Interviewer: What is the target, and where does the binder sit?

Designer: It is a bacterial protein containing a pyrroline-5-carboxylate reductase dimerisation domain. The site is helical, and an 89-residue minibinder lies against it. All structures and outcomes here, including every verdict on binding, come from computation rather than measurement.

Interviewer: The target sequence is: MESFSQPHRTAKYYRRTEIDIFTGFGVAGPNYIYYFIESLTDAGVLAGLPRPQATEVVLENLLGAVEMLRQSQKHPRQLLDINNSPAGVGIYGLYELNNSDFAAGLQRSVLAAVRRTRELGQR

The starting binder is: MPPEDAQHILRNFLGILAEERRETREHAGLSPENLRKLDQAFADTGRKLEATANQLGETDDPAETRRLMFLMLRQHPALMGIVADLKNS

Predicted starting complex, target first:
Amino acid sequence: MESFSQPHRTAKYYRRTEIDIFTGFGVAGPNYIYYFIESLTDAGVLAGLPRPQATEVVLENLLGAVEMLRQSQKHPRQLLDINNSPAGVGIYGLYELNNSDFAAGLQRSVLAAVRRTRELGQR
Amino acid sequence: MPPEDAQHILRNFLGILAEERRETREHAGLSPENLRKLDQAFADTGRKLEATANQLGETDDPAETRRLMFLMLRQHPALMGIVADLKNS
Repeated sequence: MESFSQPHRTAKYYRRTEIDIFTGFGVAGPNYIYYFIESLTDAGVLAGLPRPQATEVVLENLLGAVEMLRQSQKHPRQLLDINNSPAGVGIYGLYELNNSDFAAGLQRSVLAAVRRTRELGQR
Repeated sequence: MPPEDAQHILRNFLGILAEERRETREHAGLSPENLRKLDQAFADTGRKLEATANQLGETDDPAETRRLMFLMLRQHPALMGIVADLKNS
């Protein structure tokens, strides 16, 4: 019976299911990022920006978000809280995103990619 | 990482590559020269993945394990870039 004083006993390697998830999630990962960048860019154009400017804003925000996460070591939830003022611009937009199928769609997509990875690894 | 788990990761990547190579050969209409380049790109990537998986199976250091797994992962978009170039040439 193992002691609970060492909760990270699997830190050196991955279980079989984690390996398949790593591969499928990782290989499909750039697709979700490109899809998100394009979708945000399209939304900026819908709001009235020329596409080159909308693209630049999206890319700069993406770079800044990654930098902030790595430098601060804060959870994305904490950074969302910090970035939103009461009744401000950000919270109104976030409210609409939270009422959409965005998160569930990402979840289903990742699970499909992992399932496909298992299928192809069995060949 | 146990060598059998590293080989399992390798098998997953090779399975993905094999399907992508097959689909591209069937649907992209590549010239004979670009088919040769396609096959070479997939073979080169497969050798890199195999070498990295072998290193992965020989280390127990968590930082080295992480580095090697992401090195394997980065091979896929690099290969897809090459494939895209061949489709446009």

Each mutant is compared with the baseline, the best design so far. What does M to R at position 69, in the binder's third helix, do?

Designer: The predicted effect is positive, and this mutant becomes the baseline. Methionine rests against the target's Y14 and F22. Arginine gives up Y14 but keeps F22 and forms a salt bridge with target E18, so it seems to suit a spot where a ring and an acid lie together. Binder D5 also gains a salt bridge, to target R15.

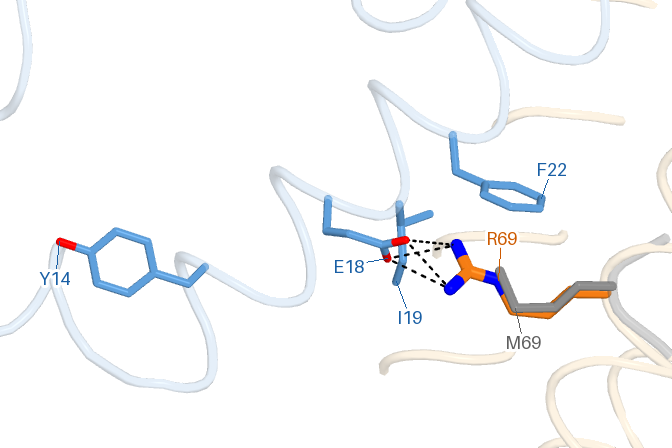
M to R at position 69, with the old side chain gray, the new one orange, and target Y14, E18, I19 and F22 blue. These views use one predicted model apiece and draw its polar contacts as dashes; the text counts only contacts that most of the models share.

Interviewer: And L to I at position 35, in the second helix?

Designer: The predicted effect is neutral, so the baseline stays. Neither side chain keeps any lasting contact with the target.

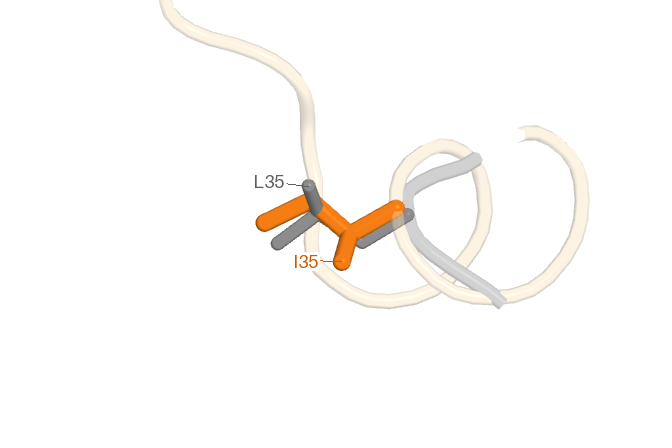
L to I at position 35, with no target residue near enough to draw.

Interviewer: What about A to E at position 18, in the first helix?

Designer: Essentially no change is predicted, and alanine remains. Neither residue engages the target, so the added charge apparently finds no partner there.

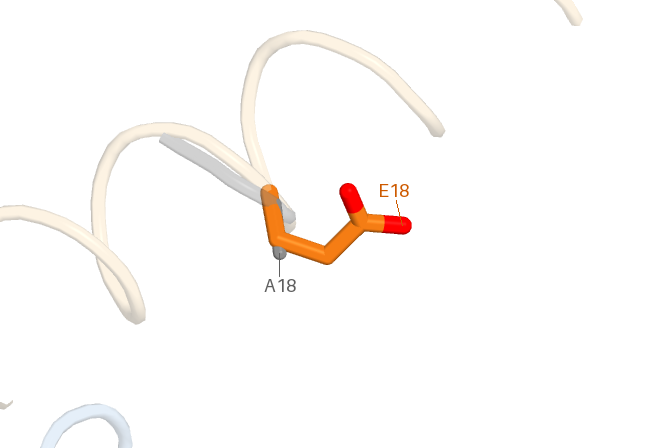
A to E at position 18, with no target residue within drawing range.

Interviewer: How does R to L at position 21, in the same helix, fare?

Designer: It comes out neutral in the prediction and is not kept. Charged or hydrophobic, this side chain has no regular contact with the target.

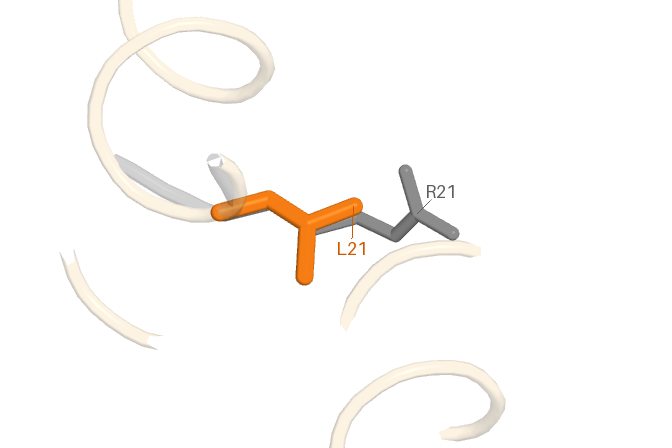
R to L at position 21, with no target residue close enough to show.

Interviewer: What comes of I to M at position 9, also in the first helix?

Designer: This substitution has a positive predicted effect and joins R69 in the baseline. Isoleucine touches target I19, while methionine touches both I19 and F22. Its longer, flexible chain probably covers more of that hydrophobic patch.

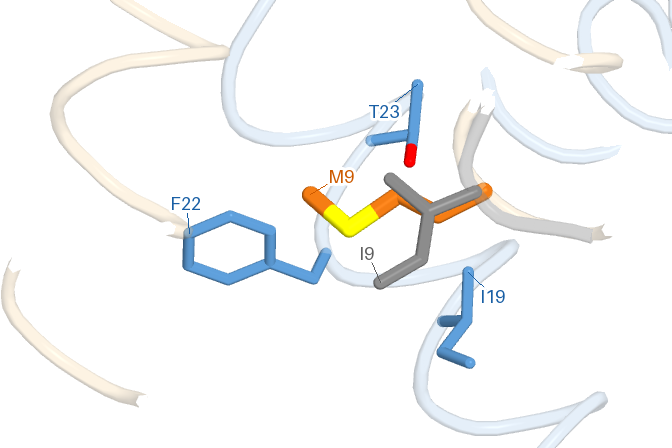
I to M at position 9, beside target I19, F22 and T23.

Interviewer: And R to M at position 69, restoring the starting residue?

Designer: The predicted effect is negative, so R69 stays. Methionine regains target Y14 and holds F22, but the bridge to target E18 disappears, as does that between binder D5 and target R15. New contacts elsewhere, including a bridge from binder E19 to target R123, apparently do not compensate.

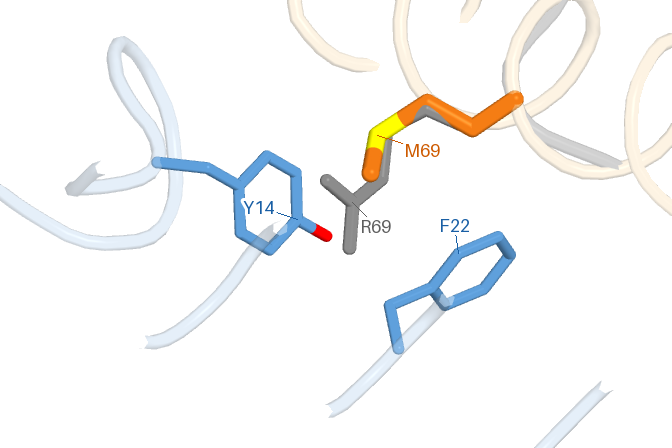
R to M at position 69, with the old binder laid onto the new pose near target Y14 and F22.

Interviewer: What does L to A at position 73, in the third helix, do?

Designer: Its predicted effect is negative, and leucine is retained. Leucine lies over the target's G26 and V27, whereas alanine only grazes target F22. Glycine has no side chain, so the binder probably needs some bulk to fill the space above it.

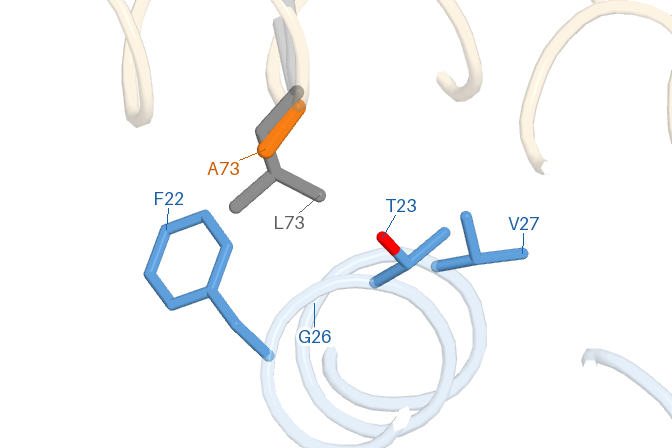
L to A at position 73, facing target F22, T23, G26 and V27.

Interviewer: Back in the first helix, what about H to R at position 8?

Designer: The prediction is for a negative effect, so histidine stays. It sits against target R16 and I19 and hydrogen-bonds to target D20. Arginine keeps that packing and forms a salt bridge with D20, but brings its positive charge close to R16. The repulsion may outweigh the new bridge.

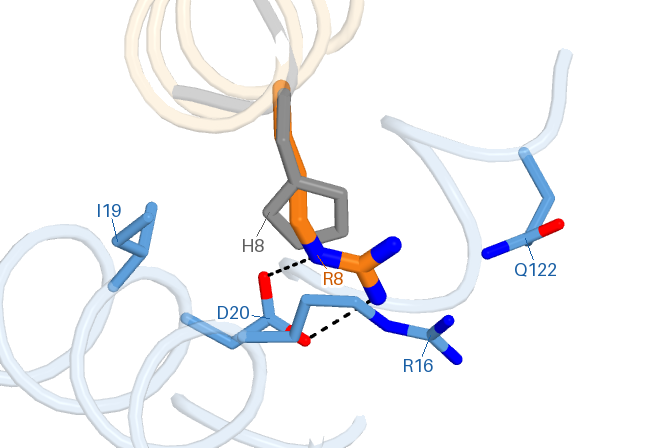
H to R at position 8, among target R16, I19, D20 and Q122.

Interviewer: And H to Y at position 8?

Designer: Here the predicted effect is neutral, leaving the baseline as it is. Like histidine, tyrosine leans on target R16 and I19 and hydrogen-bonds to D20. This suggests that an uncharged ring with a polar group suits the position.

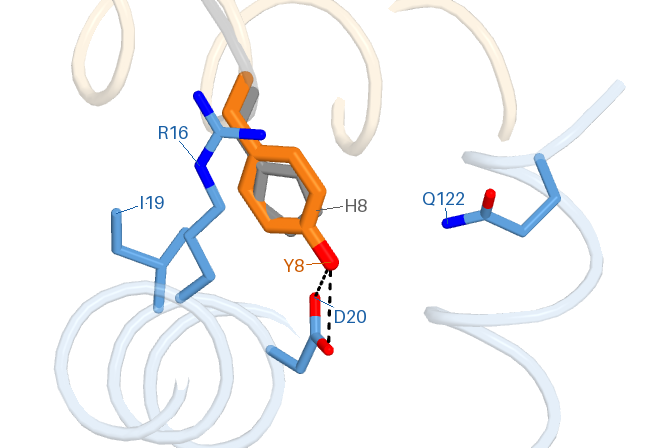
H to Y at position 8, with target R16, I19, D20 and Q122.

Interviewer: What happens with D to V at position 5, early in that helix?

Designer: The predicted effect is strongly negative, and the mutant is dropped. Aspartate contacts target R15 and I19 and pairs its charge with R15. Valine keeps only I19, so hydrophobic contact seems a poor replacement for that salt bridge.

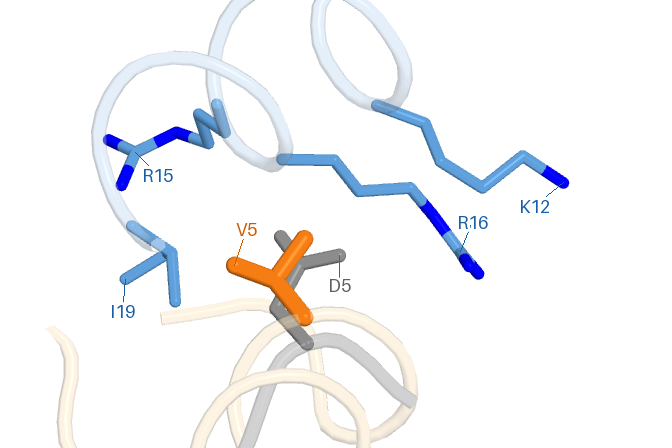
D to V at position 5, near target K12, R15, R16 and I19.

Interviewer: How about H to V at position 76, in the third helix?

Designer: No appreciable effect is predicted, and the baseline keeps histidine. Both residues touch target V27, while binder L73 shifts a contact from V27 to target F22. The ring itself appears dispensable.

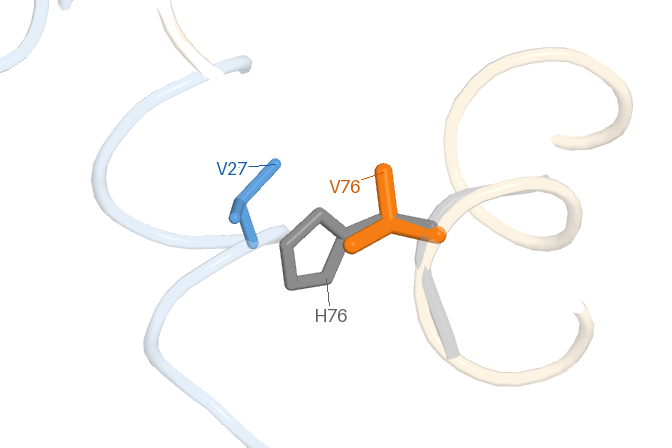
H to V at position 76, next to target V27.

Interviewer: What does H to E at position 8 do?

Designer: It has a large negative predicted effect and is not adopted. The mutant cannot be placed reliably on the target, so its contacts are unknown. One plausible cause is that glutamate repels target D20, which histidine uses as a hydrogen-bond partner.

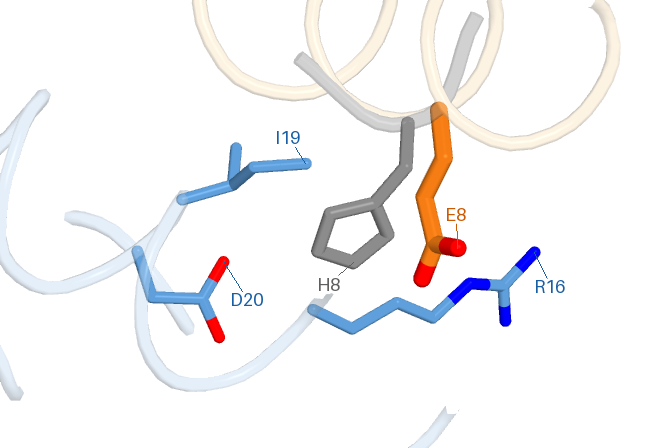
H to E at position 8, with the mutant laid onto the earlier design's pose beside target R16, I19 and D20.

Interviewer: And E to I at position 19, further along the first helix?

Designer: Negative is the predicted effect here, so glutamate remains. Both side chains reach target L120, but only glutamate makes a salt bridge with target R116. Losing that pairing is the likely cost.

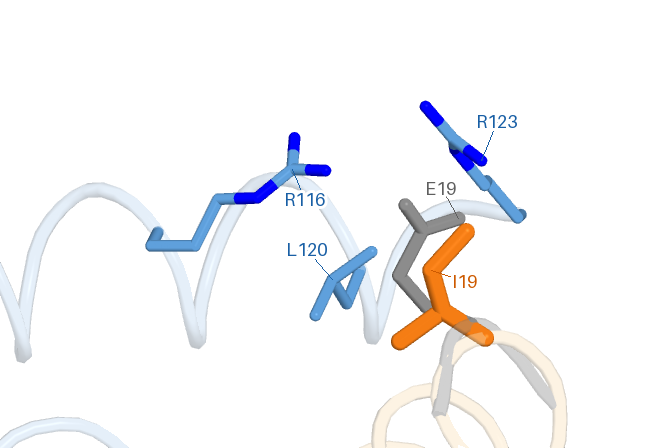
E to I at position 19, opposite target R116, L120 and R123.

Interviewer: What about D to K at position 5?

Designer: The predicted effect is sharply negative, and aspartate stays. Lysine retains the contact with target I19 but loses the packing and salt bridge with target R15. Uncharged valine also fares badly, so the missing acid is a simpler explanation than repulsion alone.

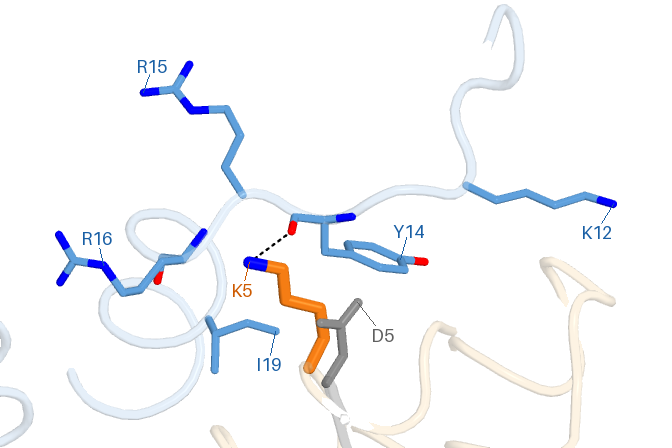
D to K at position 5, with target K12, Y14, R15, R16 and I19.

Interviewer: Next door, how does E to R at position 4 turn out?

Designer: A strongly negative effect is predicted, and the baseline holds. Glutamate only brushes the target's K12, R15 and R16, while arginine puts a positive charge near K12. Such light contacts hardly explain so large a drop, though longer-range attraction to this basic patch may be turning into repulsion.

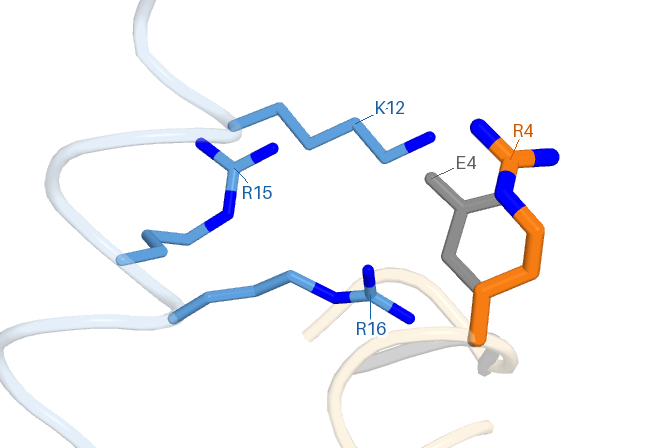
E to R at position 4, near target K12, R15 and R16.

Interviewer: What comes of R to K at position 11, in the same helix?

Designer: The predicted effect is neutral, so arginine is kept. It sits near the like charge of target R16, whereas lysine just skims target G121. Neither appears to contribute much.

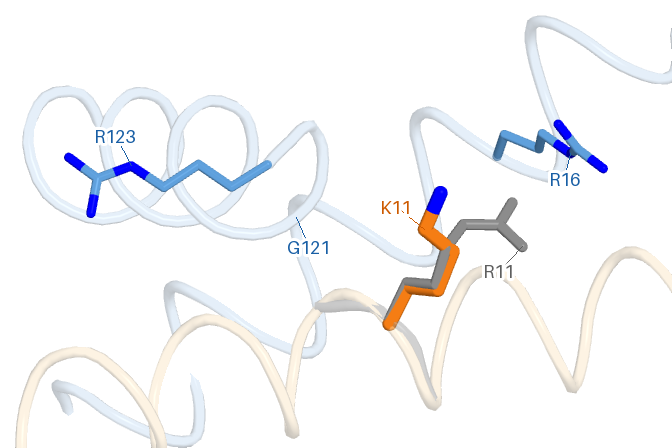
R to K at position 11, alongside target R16, G121 and R123.

Interviewer: And R to P at position 11?

Designer: That mutant's predicted effect is strongly negative, and it is set aside. No trustworthy arrangement of the complex emerges, so there are no new contacts to compare. Since lysine is tolerated, the likely trouble is the backbone: proline lacks the amide hydrogen a helix needs and may distort this one.

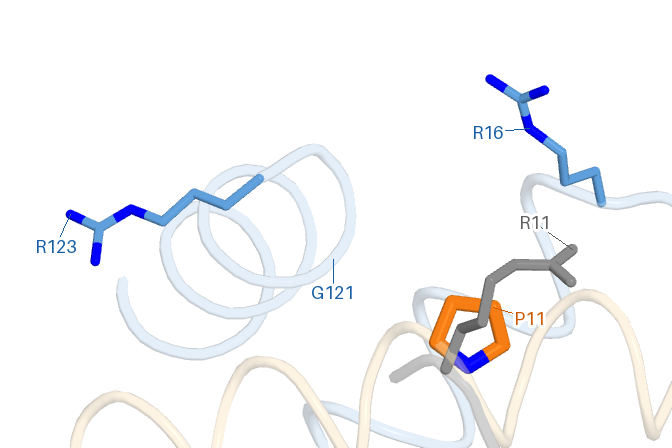
R to P at position 11, with target R16, G121 and R123.

Interviewer: Which design is best overall?

Designer: The one carrying M to R at position 69 and I to M at position 9. Its predicted binding is far better than the starting design's, and its interface is modelled with confidence.

Its sequence is: MPPEDAQHMLRNFLGILAEERRETREHAGLSPENLRKLDQAFADTGRKLEATANQLGETDDPAETRRLRFLMLRQHPALMGIVADLKNS

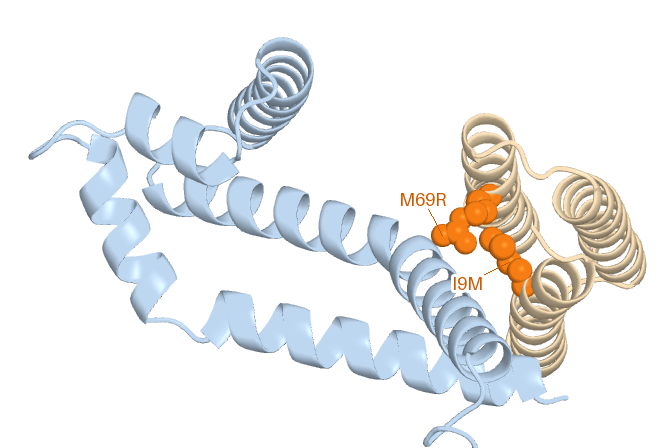
The whole final complex, with the target pale blue, the binder pale orange, and the side chains that differ from the start as orange spheres.

Interviewer: So what does this target want from a binder?

Designer: The predictions favor a hydrophobic centre flanked by matched charges, presented by the binder's first and third helices. In the centre, they prefer a long, flexible side chain at binder position 9, reaching target I19 and F22, and leucine's bulk at 73, over target G26 and V27. Binder N12, F13 and F70 also sit in the interface, but no mutant tests them.

Around that centre, they favor aspartate at binder position 5 for target R15, glutamate at 4 near the same basic patch, glutamate at 19 for target R116, and arginine at 69 for target E18. Binder position 8 meets both a base and an acid, and does best with a hydrogen-bonding ring, histidine or tyrosine.

Binder positions 18, 21, 35 and 76 tolerate the substitutions tried, as does 11 with lysine, but show no predicted gain. The things to avoid, according to the predictions, are replacing the acids at 4, 5 and 19, putting either charge at 8, returning 69 to methionine, shrinking 73 to alanine, and placing proline in the middle of the first helix.